# Antibody Fv mutants against a bacterial HEPN domain-containing protein

Target, a bacterial HEPN domain-containing protein: MSEELEIAKLWFQKAKNDLLNADNNLNAEKVPYDTVCFHCQQAAEKLLKAYLVGNKKPYPISHDLFLILEKILSLNNTAEKLRDALAILMPYAVEIRYPDDFFTPTEQDAKEARKAVNEILKWLENSMPEIFRAL

Starting Fv, numbered sequentially along each chain: VH: QVQLVQSGAEVKKPGASVKVSCKASGYSLTDDMMNWMRQAPGQGLEWMGWILAWFNYSTYADKFQGRVTFTLDTSISTAYMELSRLRSDDTAVYYCARLPHSPEEDEDYWGQGTLVTVSS VL: DVVMTQSPLSLPVTLGQPASISCRSSQSLLDSDGNNMLHWYLQKPGQSPQLLIYLASNRFSGVPDRFSGSGSGTDFTLKISRVEAEDVGVYYCMQVLKSPYTFGQGTKLEIK

The two are predicted to dock like this:
């Protein structure tokens, strides 16, 4: 296994932890939908960074999912299909703040965020299937 | 010692659903992909999809998309495949399987198969 | 989808003679680690498939050394150096690189 793929799998493992947090919170008696959405955004960021690392490319130090997407598009234009999923997740990035940061995600928002992560996983499965295999 | 033990044969009418179980012993389902295959009588093998528990993520072959659902119950080490809106051409032996994906992974396990017969 | 094509589809062989089965994929099965993501299975009559060769050339535990696999990319071969009566069945190649995972059509090996 290449060194880059090993590091990419570590990023993939970190994304796993974010999704575990999101899914565990979705099963809670009182669901903190804002926390679910934030972990979904964090998982997406880490999944995209894992792709760049696995392809021997630097990733931006940023929570801006579209900036990361633009780096991926230079390698693989099929990532354009992710734009809508990433747009769903963008409001939940810590660094993306509106003047009224007090919106509260709904159950539907959390379901859409979780589904958006699955779209990224599906794309990644087609584009880098080896990352799904254990270290 | 790893084993995959599947539920018994089933006879169904067209339009019904079937849920096949696959109980694992001797290893944990949490970090591994569980594949599902089928084989119609006298025909070749066909992959249906896999599920990965720790991502809560499944992938399905296109022809089954919308009719099949994979689930896991890790507390009893059991995987499930549910196929809905059954047709006569869904008559097959259904298998769960763990497959190797690296040179170091000298592990391959198949369930014994579950015959599902769909007839009016 | 990756199409897997086996030849021959029927393989009558005399006991003790060699046999060879070809599997060709419609696209390369080489992953980013340099592994060829292809398996060979034998399905004996009335049984579940059993793994013979994984990742093109690795012999699975307990498989006799008369079985060997070779090839890379799109062209793969399973060889049996001396066919025995217990080798009767249908042989499948399977790609595990990309969803949907796909099988060859099968090669039925029979004793003449």

All structures and binding outcomes described here were computed, and none was measured.

## CDR3 loops and the target's C-terminal region

VL L97F replaced a leucine that only grazed target P129 and R133. The mutant was predicted to improve binding and became the incumbent, the design on which further mutations were made. F97 formed a backbone hydrogen bond to target R133, so the ring may have helped by positioning the loop.

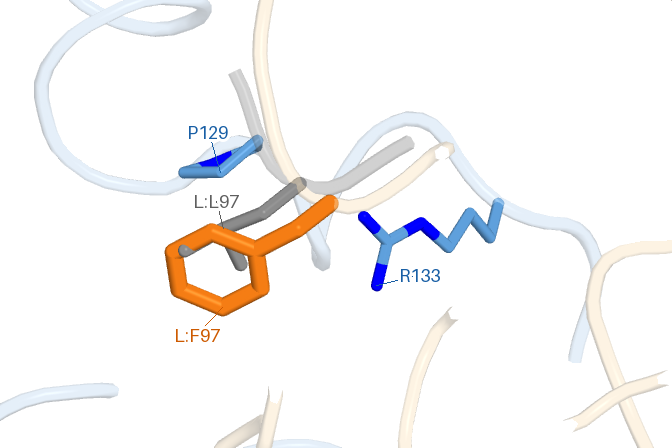
VL L97F beside target P129 and R133, with the old side chain gray, the new one orange and target residues blue. Throughout, dashed lines are the polar contacts of just the one model drawn; a bond that most other predictions lack is treated as absent in the text.

VH H101Y and VL S99T changed a histidine lying against target R133 and a serine hydrogen-bonded to target E125. Predicted binding was impaired, and the incumbent stayed. The mutant could not be placed reliably on the target, so no contacts explained the loss.

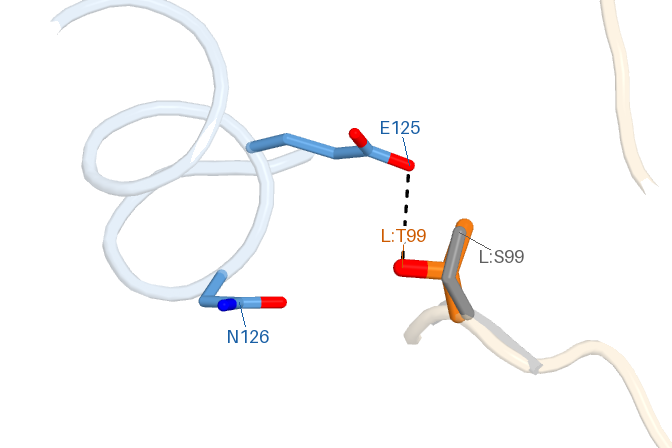
VL S99T with target E125 and N126.

## CDR-H2 and the surrounding loops

VH F55Y was paired with VL S99T. F55 had contacted target F12, A15, K16, L19 and L121, with a backbone hydrogen bond to R114, while S99 bonded to target E125. The modelled interface improved, and both mutations were kept.

Y55 gave up target A15 and L121 but hydrogen-bonded to the F12 backbone. T99 added packing to its bond with target E125, and VH Y57 reached target F132. Neither mutation could be credited alone, though the tolerance of T99 here suggested that VH H101Y had caused the preceding loss.

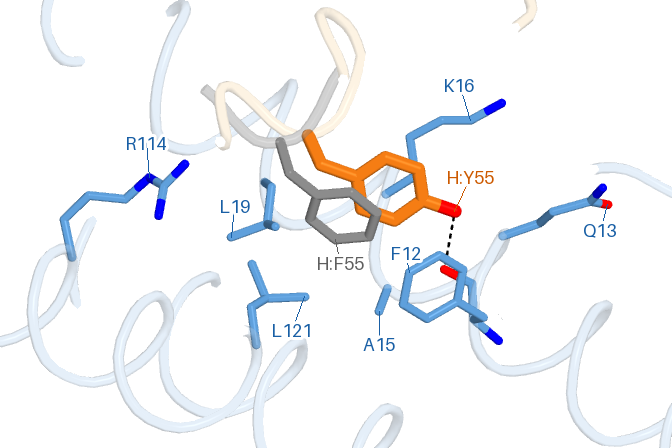
VH F55Y among target residues including F12, K16, L19, R114 and L121.

VH L52F and VH Y57W enlarged two side chains. L52 had touched target F12, while Y57 lay against target N118, L121, K122 and F132 and hydrogen-bonded to E125 and the K122 backbone. The modelled interface deteriorated sharply, and both were dropped. No dependable pose emerged, leaving crowding as an untested explanation.

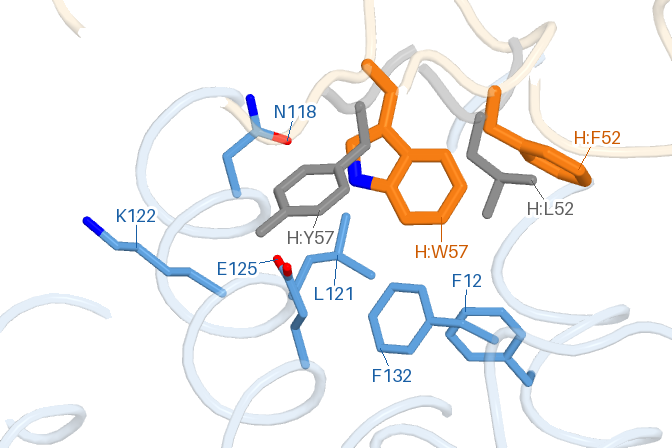
VH Y57W and L52F laid onto the earlier design's pose, near target F12, L121, K122, E125 and F132.

VH W54A removed a large ring that rested on target K16. This was predicted to improve binding, and the mutant became the incumbent. Alanine still touched K16, and VH N56 now packed against and hydrogen-bonded to target D23, although VH Y57 lost its packing on target K122. Removing bulk probably let the loop settle differently against the helix.

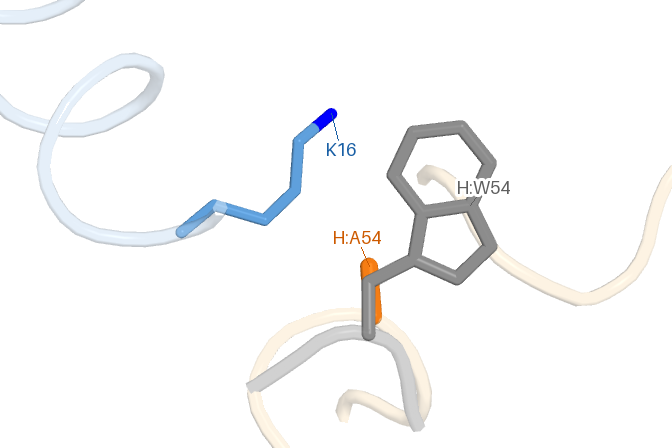
VH W54A beside target K16.

VH T59K and VL S32M replaced small hydroxyl residues that hydrogen-bonded to target E125 and E130, respectively. Predicted binding was severely impaired, and neither was kept. The pose was uncertain, but long side chains may have fitted poorly where short donors had met the carboxylates.

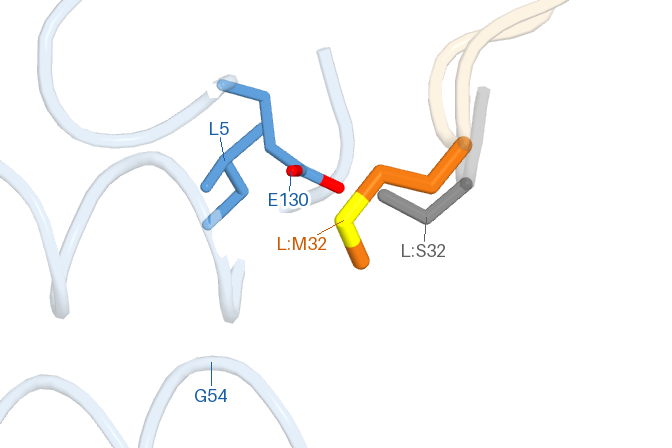
VL S32M with target L5, G54 and E130.

VH M33L altered a CDR-H1 residue at the fringe of target F132. Predicted binding was essentially unchanged, so the incumbent remained. Leucine was equally peripheral. VH T59 gained a hydrogen bond to target K122 while VL F97 lost its bond to target R133, possibly an even trade.

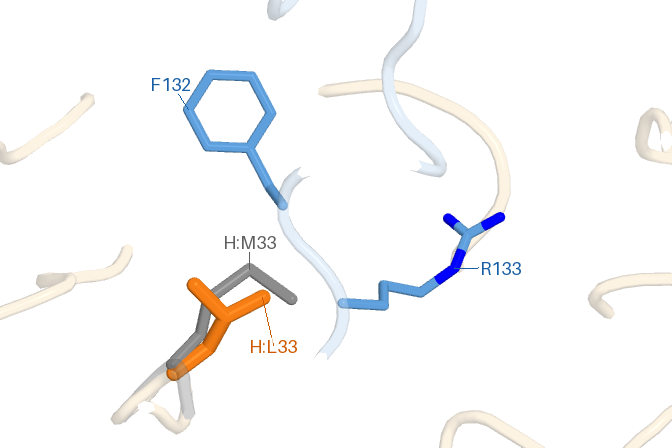
VH M33L near target F132 and R133.

VH Y55F and VL F97L restored two starting residues. Y55 had hydrogen-bonded to the backbone of target F12, and F97 through its own backbone to target R133. The modelled interface deteriorated greatly, and the incumbent stood. Both bonds vanished, as did the contacts of VH N56 with target D23. Renewed packing of F55 on target L19 and L121 apparently could not compensate.

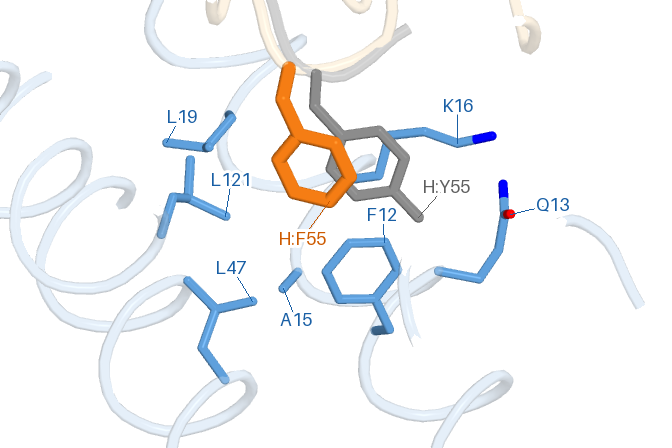
VH Y55F among target residues including F12, K16, L19 and L121.

VH N56R replaced the asparagine that touched and hydrogen-bonded to target D23. It was predicted to impair binding and was discarded. Arginine nevertheless formed a salt bridge with D23, and VH Y57 regained packing on target K122, so the contacts did not explain the result. An exposed ion pair may not repay the cost of ordering a long side chain.

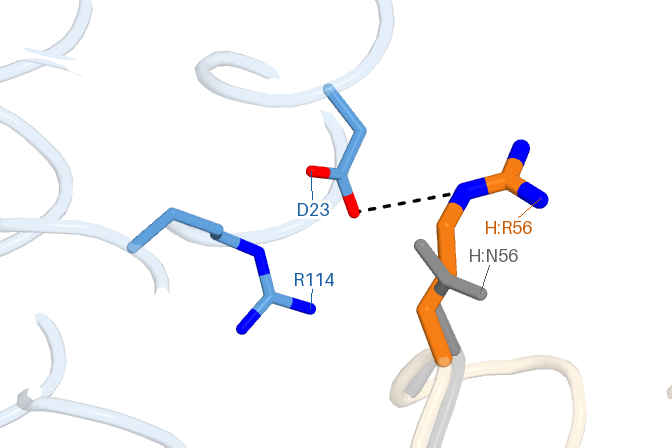
VH N56R with target D23 and R114.

VH Y57F came with VL F97N. Y57 had hydrogen-bonded to target E125 and the K122 backbone, and F97 to target R133. The modelled interface deteriorated, and the pair was set aside.

N97 preserved the backbone bond. F57 packed against target L121, K122, E125 and F132 without hydrogen bonds, and VH T59 lost its hold on E125. The missing hydroxyl was a plausible cause, though its effect was not isolated.

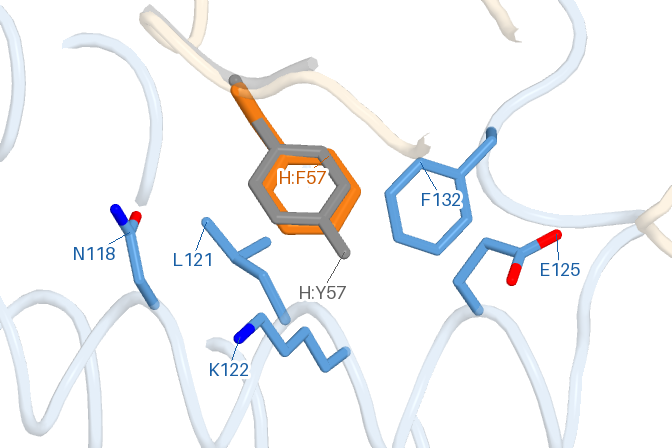
VH Y57F with target N118, L121, K122, E125 and F132.

## CDR1 loops and the target's termini

VH E105S and VL D33E changed a CDR-H3 glutamate with no lasting target contact and an aspartate that touched target M1 and bonded to the S2 backbone. Predicted binding improved, and both entered the incumbent.

S105 also made no persistent contact. E33 packed against target M1, S2 and L5 and added a hydrogen bond to S2, while VH L52 gained target F12 and VH Y55 gained target L19. Glutamate's longer reach may have helped, but so may the removal of charge from CDR-H3.

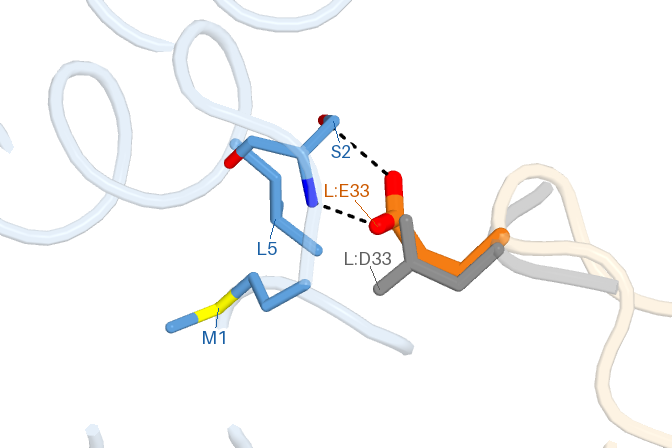
VL D33E beside target M1, S2 and L5.

VL E33W put an aromatic ring in place of the glutamate engaging target M1, S2 and L5. The modelled interface deteriorated, so glutamate stayed. Tryptophan lay against target L5, K9 and L135, without the bonds to S2, and the packing just gained by VH L52 and Y55 disappeared. Polar anchoring seemed more useful here than hydrophobic area.

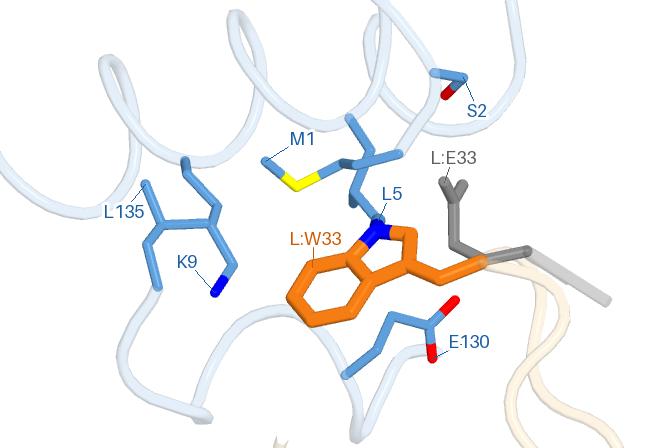
VL E33W with target residues including M1, S2, L5, K9 and L135.

VH D32I replaced an aspartate that brushed target A134. The mutation was predicted to impair binding and was not retained. Isoleucine found no stable partner, and VH L52 and Y55 lost target F12 and L19, respectively, suggesting an indirect effect on CDR-H2.

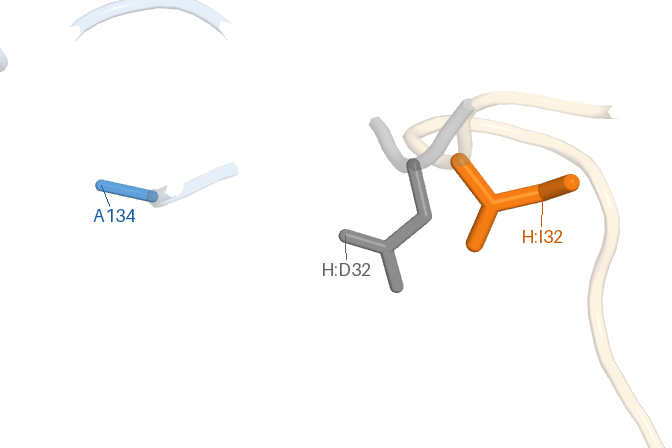
VH D32I near target A134.

## Around target E125 and K16

VL T99Q lengthened the residue that packed against and hydrogen-bonded to target E125. The modelled interface deteriorated, and threonine was kept. Glutamine only skimmed target E125 and N126, and VL F97 lost its bond to target R133. The amide probably sat too far out to replace a short hydroxyl.

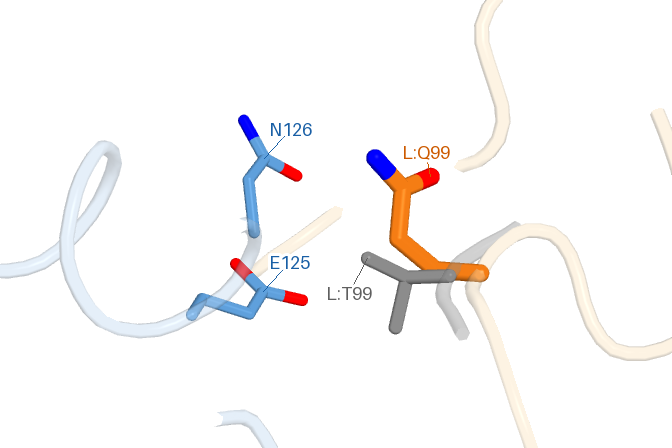
VL T99Q with target E125 and N126.

VH D31F replaced an aspartate that formed a salt bridge with target K16. Predicted binding was impaired, leaving the incumbent in place. Phenylalanine made only glancing contact with target K16 and A134, and VH L52 lost target F12. The ring apparently offered little in return for the charge pair.

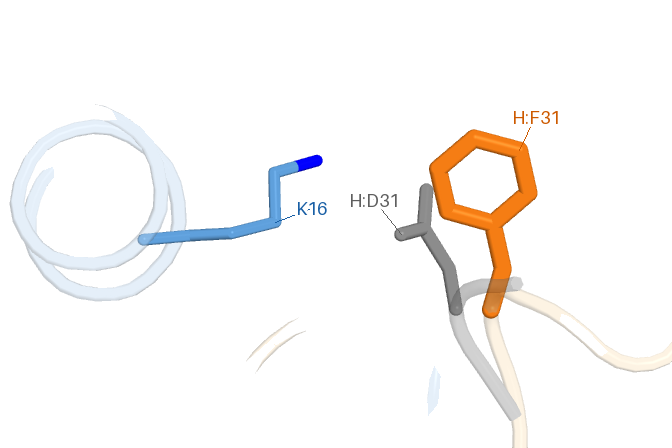
VH D31F beside target K16.

VL T99L exchanged the threonine bonded to target E125 for a nonpolar residue. It was predicted to impair binding greatly and was rejected. Leucine still touched E125 but could not hydrogen-bond to it. The VH D31 salt bridge to target K16 and the VL V96 backbone bond to target R133 also went, despite extra packing by VH L52 and Y57. This again suggested a preference for a small hydroxyl residue.

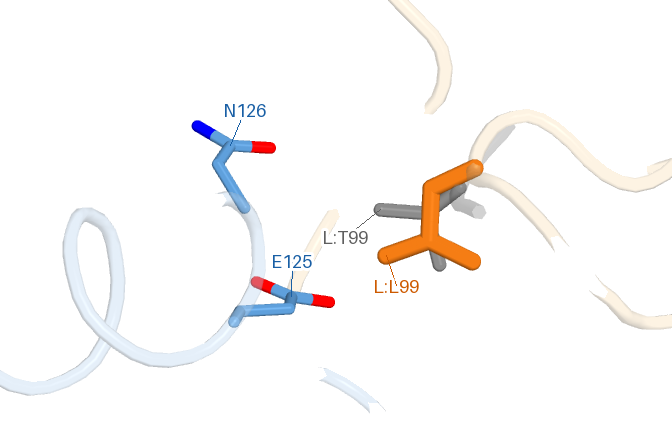
VL T99L with target E125 and N126.

VH W50M and VH Y57D removed two aromatic rings. W50 had rested on target E125 and F132, and Y57 on target L121 and F132 while bonding to E125 and the K122 backbone. The modelled interface deteriorated markedly, and the incumbent held. No reliable pose was obtained, but lost packing and a new negative charge near E125 were both possible causes.

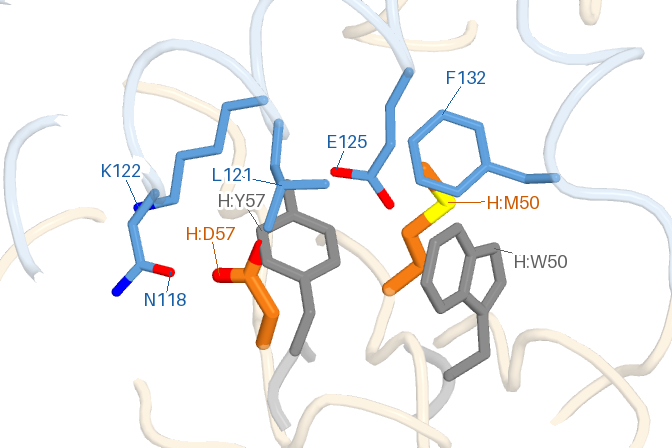
VH Y57D and W50M laid onto the earlier design's pose, near target L121, K122, E125 and F132.

## The whole interface

The best design carried VH W54A, F55Y and E105S with VL D33E, L97F and S99T, and was predicted to bind far better than the start.

Its sequence: VH: QVQLVQSGAEVKKPGASVKVSCKASGYSLTDDMMNWMRQAPGQGLEWMGWILAAYNYSTYADKFQGRVTFTLDTSISTAYMELSRLRSDDTAVYYCARLPHSPESDEDYWGQGTLVTVSS VL: DVVMTQSPLSLPVTLGQPASISCRSSQSLLDSEGNNMLHWYLQKPGQSPQLLIYLASNRFSGVPDRFSGSGSGTDFTLKISRVEAEDVGVYYCMQVFKTPYTFGQGTKLEIK

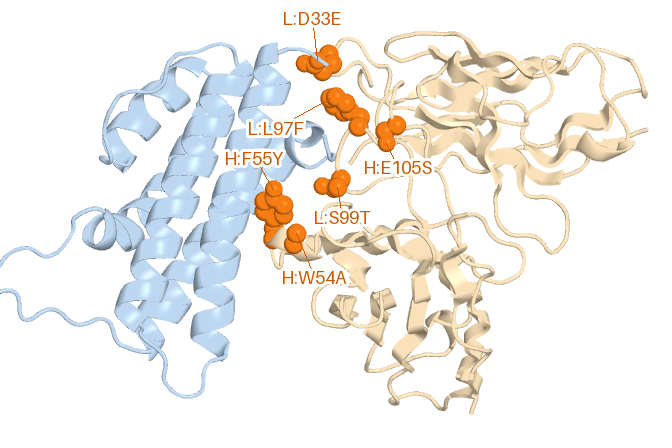
The final complex, with the target pale blue, the binder pale orange and side chains that differ from the start as orange spheres.

The predictions favored a binder that combined aromatic packing with well-placed hydrogen bonds. Around target L121, E125 and F132, this meant rings at VH W50 and Y57 and short hydroxyl residues at VH T59 and VL T99. Along the target helix from F12 to D23, it meant an acid at VH 31, a small residue at VH 54, tyrosine at VH 55 and asparagine at VH 56.

Target R133 was held by VH H101, VL M37, a salt bridge from VL D31 and the backbones of VL V96 and F97. VL S32 bonded to target E130, and glutamate at VL 33 suited the target's N-terminus. Several of these preferences rested on paired mutations or on contacts alone.

The predictions disfavored hydrophobic replacements for the acids at VH 31, VH 32 and VL 33, longer side chains at VL 99 or VH 56, and extra aromatic bulk in CDR-H2. Packing gained at the expense of hydrogen bonds was generally a poor trade in these models.